# Shaping an antibody Fv against a YodC family protein

Target, a YodC family protein from Pseudomonadota: MSKSSTVRKALFKIGDSVYLKSGGPEMSVYEIHEYGGSFTGTYTCQWFAGKKLEKGHFAEESLTDTNPKP

Starting Fv: VH: EVQLVESGGGLVKPGGSLRLSCAASGFDFSFDSMHWVRQTPEKRLEWVATIEGKGGKTYFPDSVKGRFTISRDNAKNSLYLQMNSLRAEDTAVYYCARALRLMGESSNDFMVVWGQGTTVTVSS VL: DIVMTQTPLSLSVTPGQPASISCKSSQRFENEEESKAVNWYLQKPGQSPQLLIYYLSTRLSGVPDRFSGSGSGTDFTLKISRVEAEDVGVYYCMQNLQGTPTFGGGTKVEIK

The predicted pose of the binder on its target:
């Protein structure tokens, strides 16, 4: 048990729409990464590149739920 | 929750073979690269195999190349390590590990989840 | 292969005191991107290794902020600002530059 840090909770839920803060397509949260029942700080997200479904792993800090290029 | 469970370890004589299994659950197994890492009796950690998710390419250190084969069955969420021509120095606890690489951050991966390990003993 | 040399082999630390673990590579990591190939793992007694720090300095969520990683070139360091009883175990650095992971020899941390 870590006595010097609080348990970090994921900001996004599976199915949420997210974007890279630097721009890019709308993505959907596919997996929230956990270890020992605790959020690890990363996600798997998926998106369409044309008609192809793509997946990738992302740090929470790189994601936003607001389209940075509306 | 992500889980990795190794099995198939045991006692084998030099020159023998073993096949290790790693049952994965809680993530999209087919997407991620997976590693096998062993821990010697001296507690050193040694990487022994990688299989990529996309494309299925495999990689090995020289110490096991030609003797070990790594494979995955994505339909069964299972990772395998076939070990042939075993030697005493292959005695170790063998772990499977899930690797992640964060897009936009680095091309390097890290081993985020490890299994509990399965023990292989190679002895006369 | 890139050799990672860890020192010290063991540490006996009074609770609440800092600890520092060094990992020195046989090959220079030329820039910040290459240095992100360095990770740190902890193996607590009777457990599997667990990730603490990836990409040189990023703590996995849930890892206390008393752990910090840093380094450049050939010299990499894990610091624990105030060691607690739960920090006992063996610490390993790892690099995976060029996709060929190698681990340091480990540093055993104990409470005295």
């Amino acid at each position: 048990m870590s006595k010097s840090s609080t348990v970090r909770k994921a900001l996004f839920k599976i199915g949420d729409s997210v974007y890279l803060k630097s721009g890019g397509p709308e993505m959907s949260v596919y997996e929230i990464h956990e270890y020992g029942g605790s959020f690890t700080g990363t996600y798997t997200c998926q998106w369409f590149a044309g008609k192809k479904l793509e997946k990738g792993h992302f740090a929470e800090e790189s994601l936003t739920d607001t389209n940075p290029k509306p | 929750e992500v889980q990795l469970v190794e099995s198939g370890g045991g006692l084998v004589k030099p020159g023998g073979s073993l096949r290790l299994s790693c049952a994965a659950s809680g993530f999209d197994f087919s997407f991620d690269s997976m590693h096998w890492v062993r821990q010697t009796p001296e507690k050193r950690l040694e990487w022994v195999a990688t299989i990529e998710g996309k494309g299925g390419k495999t990689y090995f250190p020289d110490s096991v190349k030609g003797r070990f084969t790594i494979s995955r069955d994505n339909a069964k969420n299972s990772l395998y390590l076939q070990m042939n021509s075993l030697r005493a120095e292959d005695t170790a606890v063998y772990y499977c590990a899930r690797a992640l690489r964060l897009m936009g951050e680095s091309s390097n991966d890290f081993m985020v989840v490890w299994g509990q390990g399965t023990t292989v003993t190679v002895s006369s | 292969d890139i050799v990672m040399t860890q020192t010290p082999l063991s540490l006996s630390v009074t609770p609440g005191q800092p600890a520092s673990i060094s990992c020195k590579s046989s090959q220079r990591f030329e820039n910040e991107e290459e240095s992100k190939a360095v990770n740190w793992y902890l193996q607590k007694p009777g457990q599997s290794p667990q990730l603490l720090i990836y990409y040189l300095s990023t703590r996995l969520s849930g890892v206390p902020d008393r752990f910090s990683g840093s380094g450049s070139g050939t010299d990499f360091t894990l610091k624990i600002s105030r060691v607690e009883a739960e920090d006992v175990g063996v610490y390993y650095c790892m690099q995976n530059l060029q996709g060929t992971p190698t681990f340091g020899g480990g540093t055993k941390v104990e409470i005295k």

The site spans target strands bearing Tyr30, Glu31, Thr42, Trp47 and Glu54 through Ala59, plus a loop running from His33 to Thr40. Antibody residues carry H: (heavy) or L: (light), and unprefixed residues are the target's. Numbering is sequential along each chain.

All structures and binding changes here come from computation, and none was checked by experiment. Each mutant is built on and compared with the reference, the leading design at that point.

## Mutant 1

Q: What do H:Phe27His, H:Phe31Thr, H:Leu102Asn and L:Ser61Ile do together?

A: They are predicted to diminish binding sharply, and no reliable complex emerges. In the reference, H:Phe31 rests on Lys55, Gly56 and His57, while H:Leu102 in CDR-H3 covers Thr42 and His57 through Ala59. Polar replacements may spoil that packing, though no single swap can be blamed.

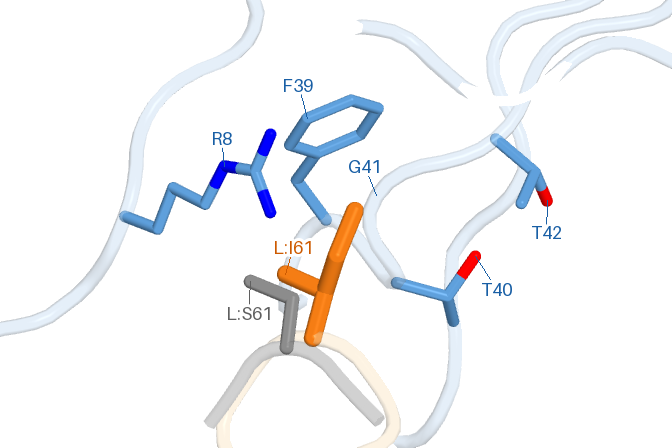
L:Ser61Ile overlaid on the reference pose, with the old side chain gray, the new one orange and target residues, including Arg8, Phe39 and Thr40, blue. The close-ups each come from a single predicted structure, whose polar contacts are dashed; only those that persist from model to model count as bonds in the text.

## Mutant 2

Q: How does L:Lys36Arg in CDR-L1 fare?

A: Predicted binding is essentially unchanged, so the reference stays. The positive charge is conserved, and neither side chain holds a lasting target contact.

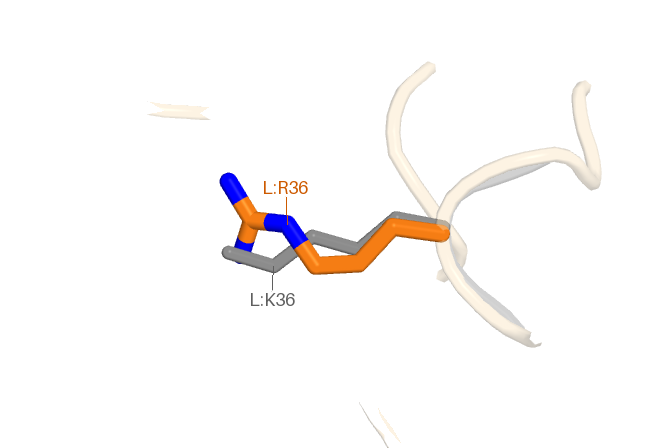
L:Lys36Arg, with no target residue close enough to draw.

## Mutant 3

Q: What follows from H:Phe27Arg with L:Ser61Phe?

A: The pair outperforms the reference in silico and is kept. In CDR-H1, H:Phe27 only grazes Glu31, whereas arginine lies against Tyr30 and Glu31 and hydrogen-bonds to the Tyr30 backbone. In CDR-L2, phenylalanine trades serine's hydrogen bonds for wider packing, adding Phe39, Gly41 and Glu61 to Arg8 and Thr40. Elsewhere, H:Glu1 gains loop contacts and H:Asp28 loses its salt bridge to Lys55. Either swap could account for the gain.

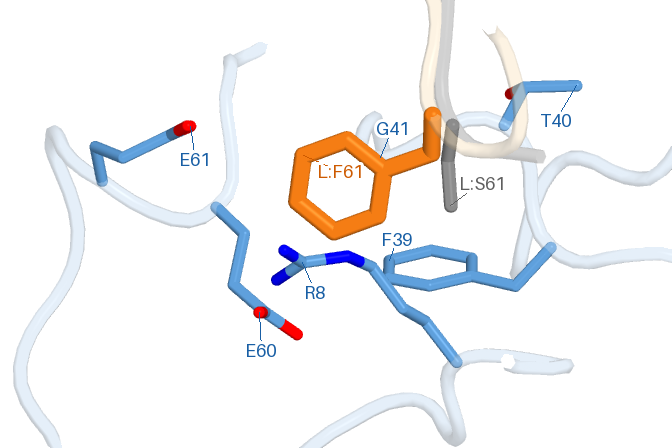
L:Ser61Phe beside Arg8, Phe39, Thr40, Gly41 and Glu61.

## Mutant 4

Q: What about H:Asp32Leu with L:Phe61Gln?

A: This mutant underperforms badly in silico and is dropped. Leucine cannot supply the hydrogen bond from H:Asp32 to His57, and glutamine removes the ring lying against the target loop. Either loss may matter, but the new contacts cannot be placed with confidence.

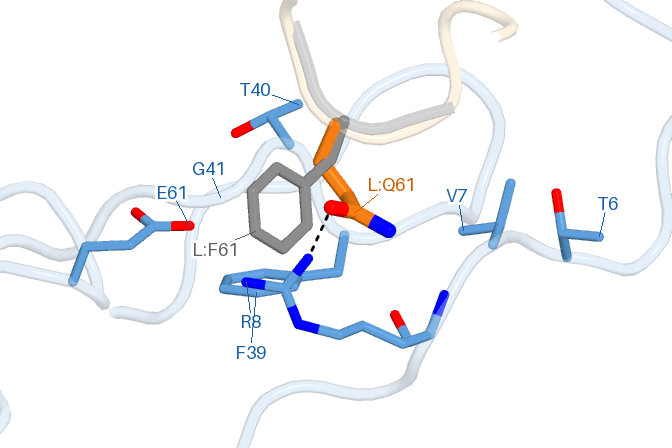
L:Phe61Gln near Arg8, Phe39, Thr40 and Glu61.

## Mutant 5

Q: What does H:Met34Ile in CDR-H1 do?

A: It is predicted to boost binding and joins the reference. The contacts do not explain why: neither residue steadily touches the target, and L:Phe61 loses its contact with Glu61. The branched side chain might support the CDR from within.

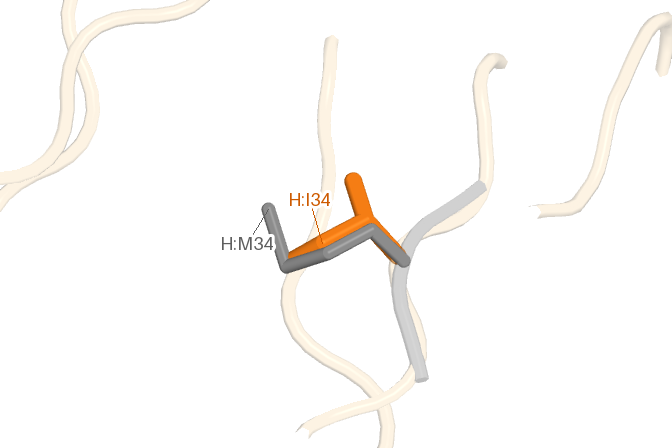
H:Met34Ile, with no target residue within drawing range.

## Mutant 6

Q: How do H:Phe31Leu and H:Asp32Arg fare?

A: A large drop in binding is predicted, so neither is kept. H:Phe31 sits against Lys55 and His57, and H:Asp32 hydrogen-bonds to His57 despite the like charge of nearby Glu31. Arginine could relieve that repulsion, but its length may disrupt the His57 contact. Without a dependable pose, this remains conjecture.

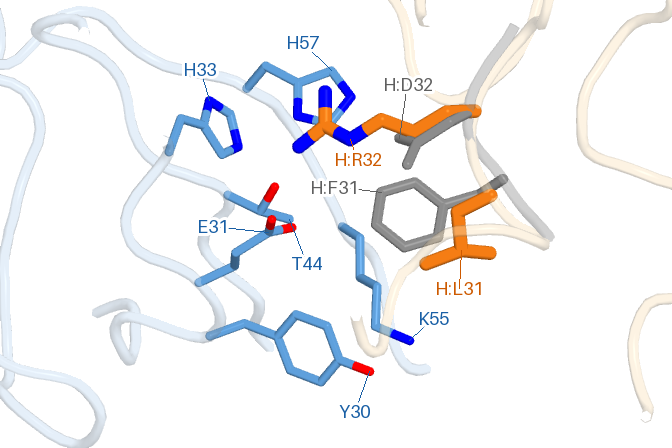
H:Phe31Leu and H:Asp32Arg overlaid on the reference pose near Glu31, Lys55 and His57.

## Mutant 7

Q: What happens with L:Phe61Gly?

A: It outperforms in silico and becomes the reference. The ring's packing on Arg8 and Phe39 through Gly41 gives way to a main-chain hydrogen bond with Thr40, and L:Gln50 now meets Tyr35. Pairing backbones seems to suit this loop better than covering it with a bulky group.

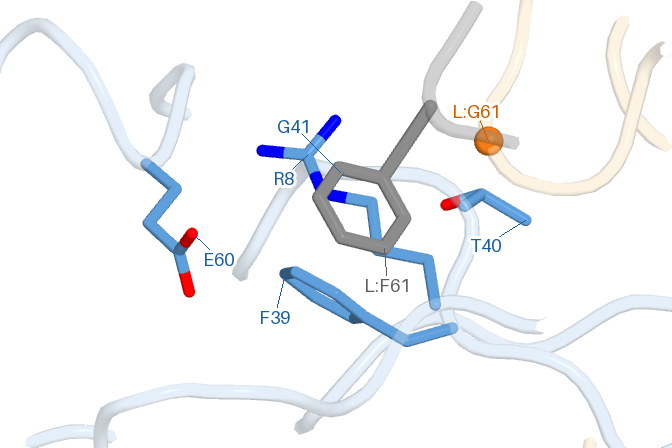
L:Phe61Gly beside Arg8, Phe39, Thr40 and Gly41.

## Mutant 8

Q: And L:Gly61Ser, which restores the starting residue?

A: Serine is predicted to diminish binding, so glycine stays. It keeps the Thr40 backbone bond, leans on Thr40 and adds a hydrogen bond to the Phe39 backbone. However, H:Phe31 parts from His57 and L:Gln50 from Tyr35, suggesting that extra local contacts cost fit elsewhere.

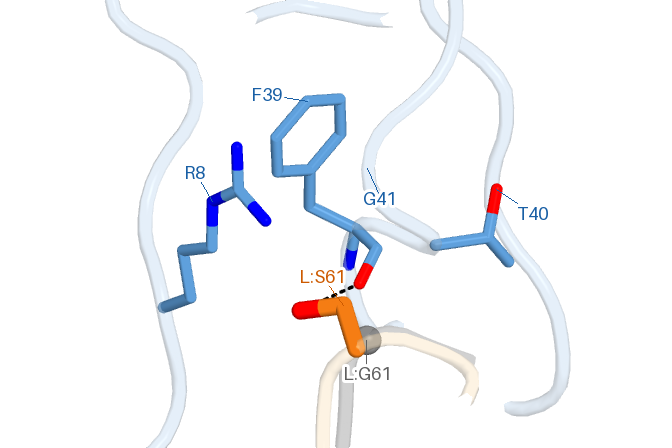
L:Gly61Ser next to Phe39 and Thr40.

## Mutant 9

Q: What comes of H:Lys54Leu, H:Met103Leu, H:Glu105Lys and L:Leu60Ile?

A: The set underperforms severely in silico, gives no trustworthy pose and is discarded. It removes the charge behind the H:Lys54 salt bridge to Glu54 and reverses another near Ala59 and Ser62. It also reshapes H:Met103, which nestles against Trp47, Gly56 and Phe58, and L:Leu60, which rests on Thr40. The individual costs are unresolved.

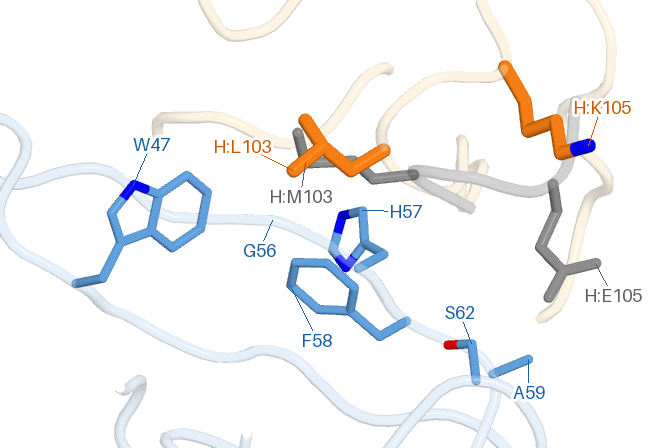
H:Met103Leu and H:Glu105Lys with Trp47, Phe58, Ala59 and Ser62.

## Mutant 10

Q: What do H:Arg98Asn and H:Glu105Leu in CDR-H3 do?

A: They are predicted to boost binding, and both carry forward. The salt bridge from H:Arg98 to Glu31 disappears, but the pose shifts and H:Arg27 takes it over, also reaching His33. H:Asp28 gains a hydrogen bond to Tyr30, while H:Glu1 leaves Tyr35 and the like-charged Glu34. H:Leu105 merely brushes Ala59 and Ser62, as glutamate does, so the benefit plausibly lies in the rearrangement.

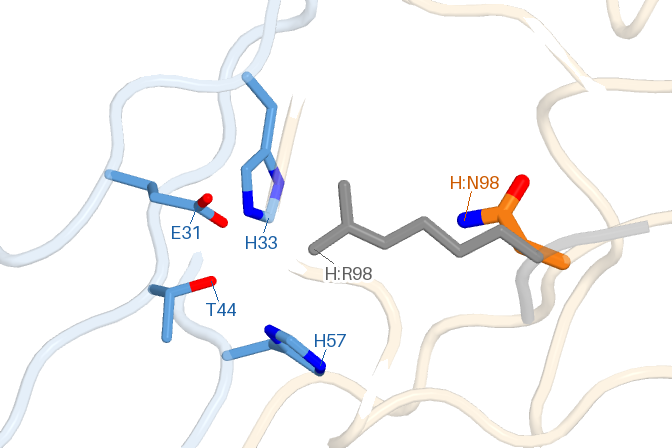
H:Arg98Asn near Glu31, His33, Thr44 and His57.

## Mutant 11

Q: What is the effect of L:Gln98Asn in CDR-L3?

A: It roughly ties with the reference in silico and is not adopted. Neither amide consistently engages the target.

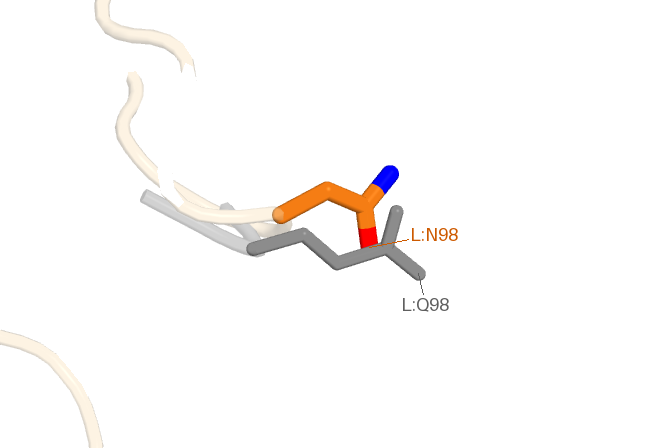
L:Gln98Asn, with no target residue near enough to show.

## Mutant 12

Q: How about H:Asn98Arg, L:Glu30Leu, L:Leu60Ala and L:Gly61Ser?

A: Together they are predicted to diminish binding greatly, and the reference stands. H:Arg98 reclaims Glu31 as the pose shifts, undoing the recent gains of H:Arg27 and H:Asp28. L:Ala60 no longer reaches Thr40, and L:Ser61 touches Thr40 but bonds to the backbone of Phe39 instead. L:Glu30Leu has no stable contact before or after. The damage may be spread over both chains.

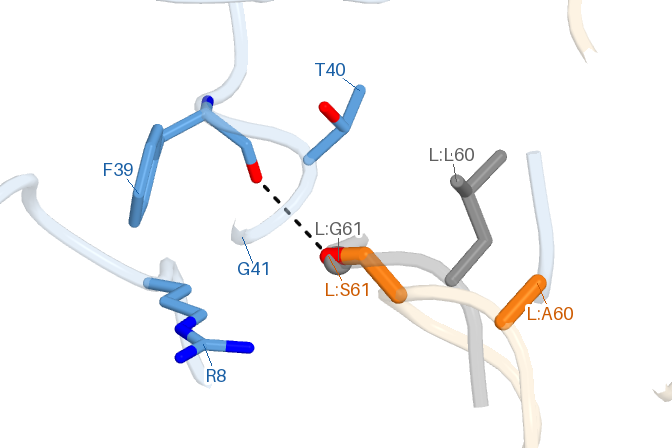
L:Gly61Ser and L:Leu60Ala beside Phe39, Thr40 and Gly41.

## Mutant 13

Q: What results from H:Phe31Ile, H:Gly53Pro, L:Leu56Ala and L:Gln98Asn?

A: This combination outperforms in silico, and all four swaps are kept. H:Phe31 by now touches only Lys55, whereas isoleucine spans Lys55, Gly56 and His57. The other positions make no persistent contact, though proline could stiffen CDR-H2. A closer fit along the strand is plausible, but the credit cannot be assigned.

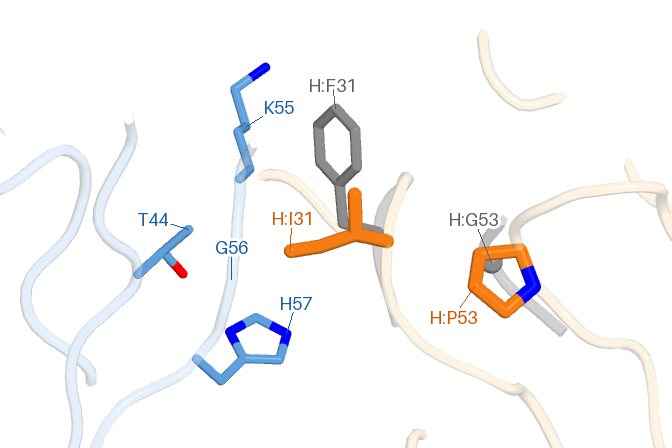
H:Phe31Ile and H:Gly53Pro with Thr44, Lys55, Gly56 and His57.

## Mutant 14

Q: What happens with H:Arg27Tyr plus H:Asp32Thr?

A: The mutant underperforms by a wide margin in silico and is set aside. Tyrosine cannot form the salt bridge to Glu31, and the shorter, neutral threonine may miss His57. Its pose is too uncertain to confirm either explanation.

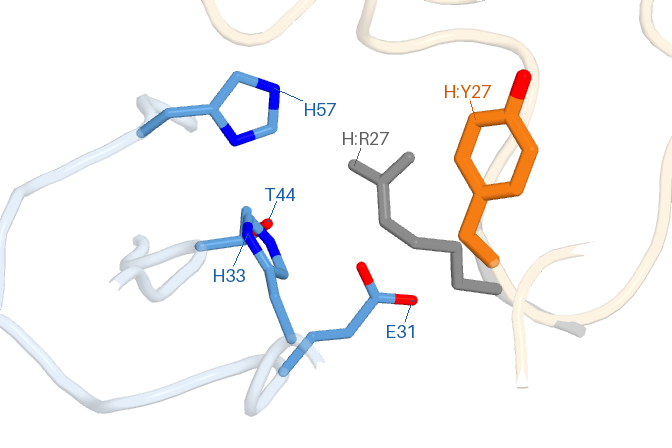
H:Arg27Tyr overlaid on the reference pose near Glu31, His33 and His57.

## Mutant 15

Q: How does the framework swap L:Tyr54Phe fare?

A: Computed binding holds about level, and tyrosine stays. Removing the hydroxyl ends a glancing contact with Thr42 that apparently contributes little.

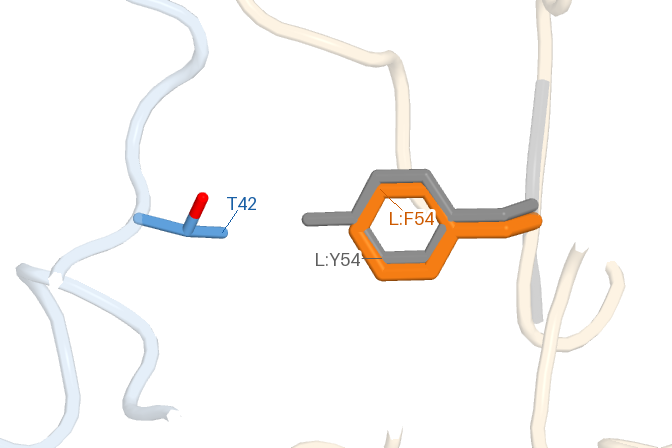
L:Tyr54Phe near Thr42.

## Mutant 16

Q: What do the reversions H:Leu105Glu and L:Gly61Ser do?

A: They are predicted to diminish binding and are not retained. Glutamate only skims Ala59 and Ser62, much as leucine skims Ala59. Serine again adds contacts with Phe39 and Thr40. These contacts do not explain the decline, although it agrees with serine's result alone.

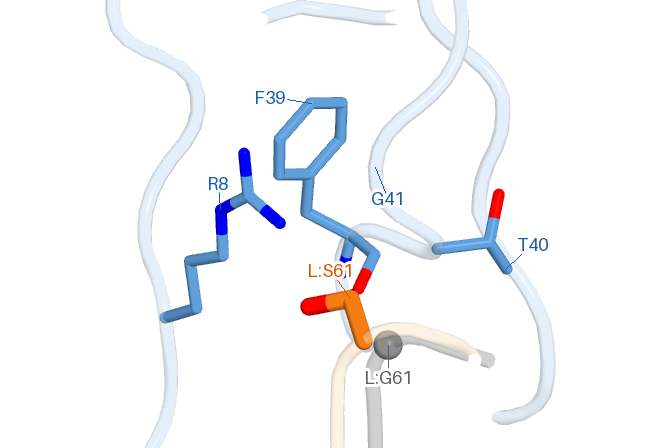
L:Gly61Ser with Arg8, Phe39, Thr40 and Gly41.

## Mutant 17

Q: What about H:Arg27Met with L:Tyr54Leu?

A: The pair underperforms in silico, leaving the reference in place. Methionine reduces the Glu31 salt bridge to a faint touch, and leucine loses the slight Thr42 contact. H:Leu100 also slips off His33, and H:Leu102 off Ala59. The missing charge is a likely contributor, though it is not tested alone.

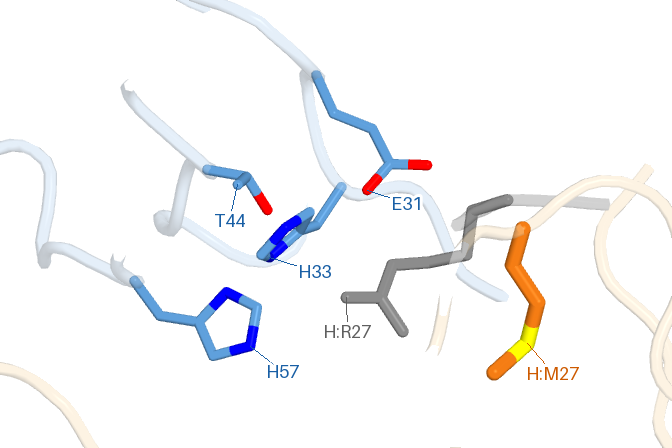
H:Arg27Met near Glu31, His33, Thr44 and His57.

## What this target wants

The best design is mutant 13, which far outperforms the start in silico and has a confidently modelled interface: VH: EVQLVESGGGLVKPGGSLRLSCAASGRDFSIDSIHWVRQTPEKRLEWVATIEPKGGKTYFPDSVKGRFTISRDNAKNSLYLQMNSLRAEDTAVYYCANALRLMGLSSNDFMVVWGQGTTVTVSS VL: DIVMTQTPLSLSVTPGQPASISCKSSQRFENEEESKAVNWYLQKPGQSPQLLIYYASTRLGGVPDRFSGSGSGTDFTLKISRVEAEDVGVYYCMQNLNGTPTFGGGTKVEIK

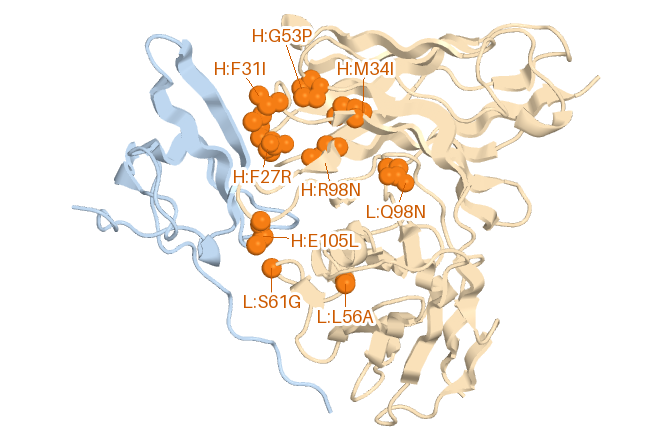
The final complex, with the target pale blue, the binder pale orange and side chains that differ from the start as orange spheres.

The predictions favor hydrophobic side chains along the strand around His57: H:Ile31, H:Leu100, H:Leu102 and H:Met103, the last also reaching Trp47 and pairing with the His57 backbone. Polar partners frame this patch, with hydrogen bonds from H:Asp32 to His57 and H:Asp28 to Tyr30, and salt bridges from H:Lys54 to Glu54 and H:Arg27 to Glu31. At the target loop, they favor H:Val113 against Tyr35, and L:Leu60 and L:Gly61 against Thr40. H:Ile34 helps without steady contact.

They disfavor serine or phenylalanine in place of L:Gly61, even though both touch more of the target. On the weaker evidence of combined swaps, they also argue against replacing H:Asp32, neutralizing H:Arg27, restoring a rival arginine at H:98, or making the hydrophobic patch polar.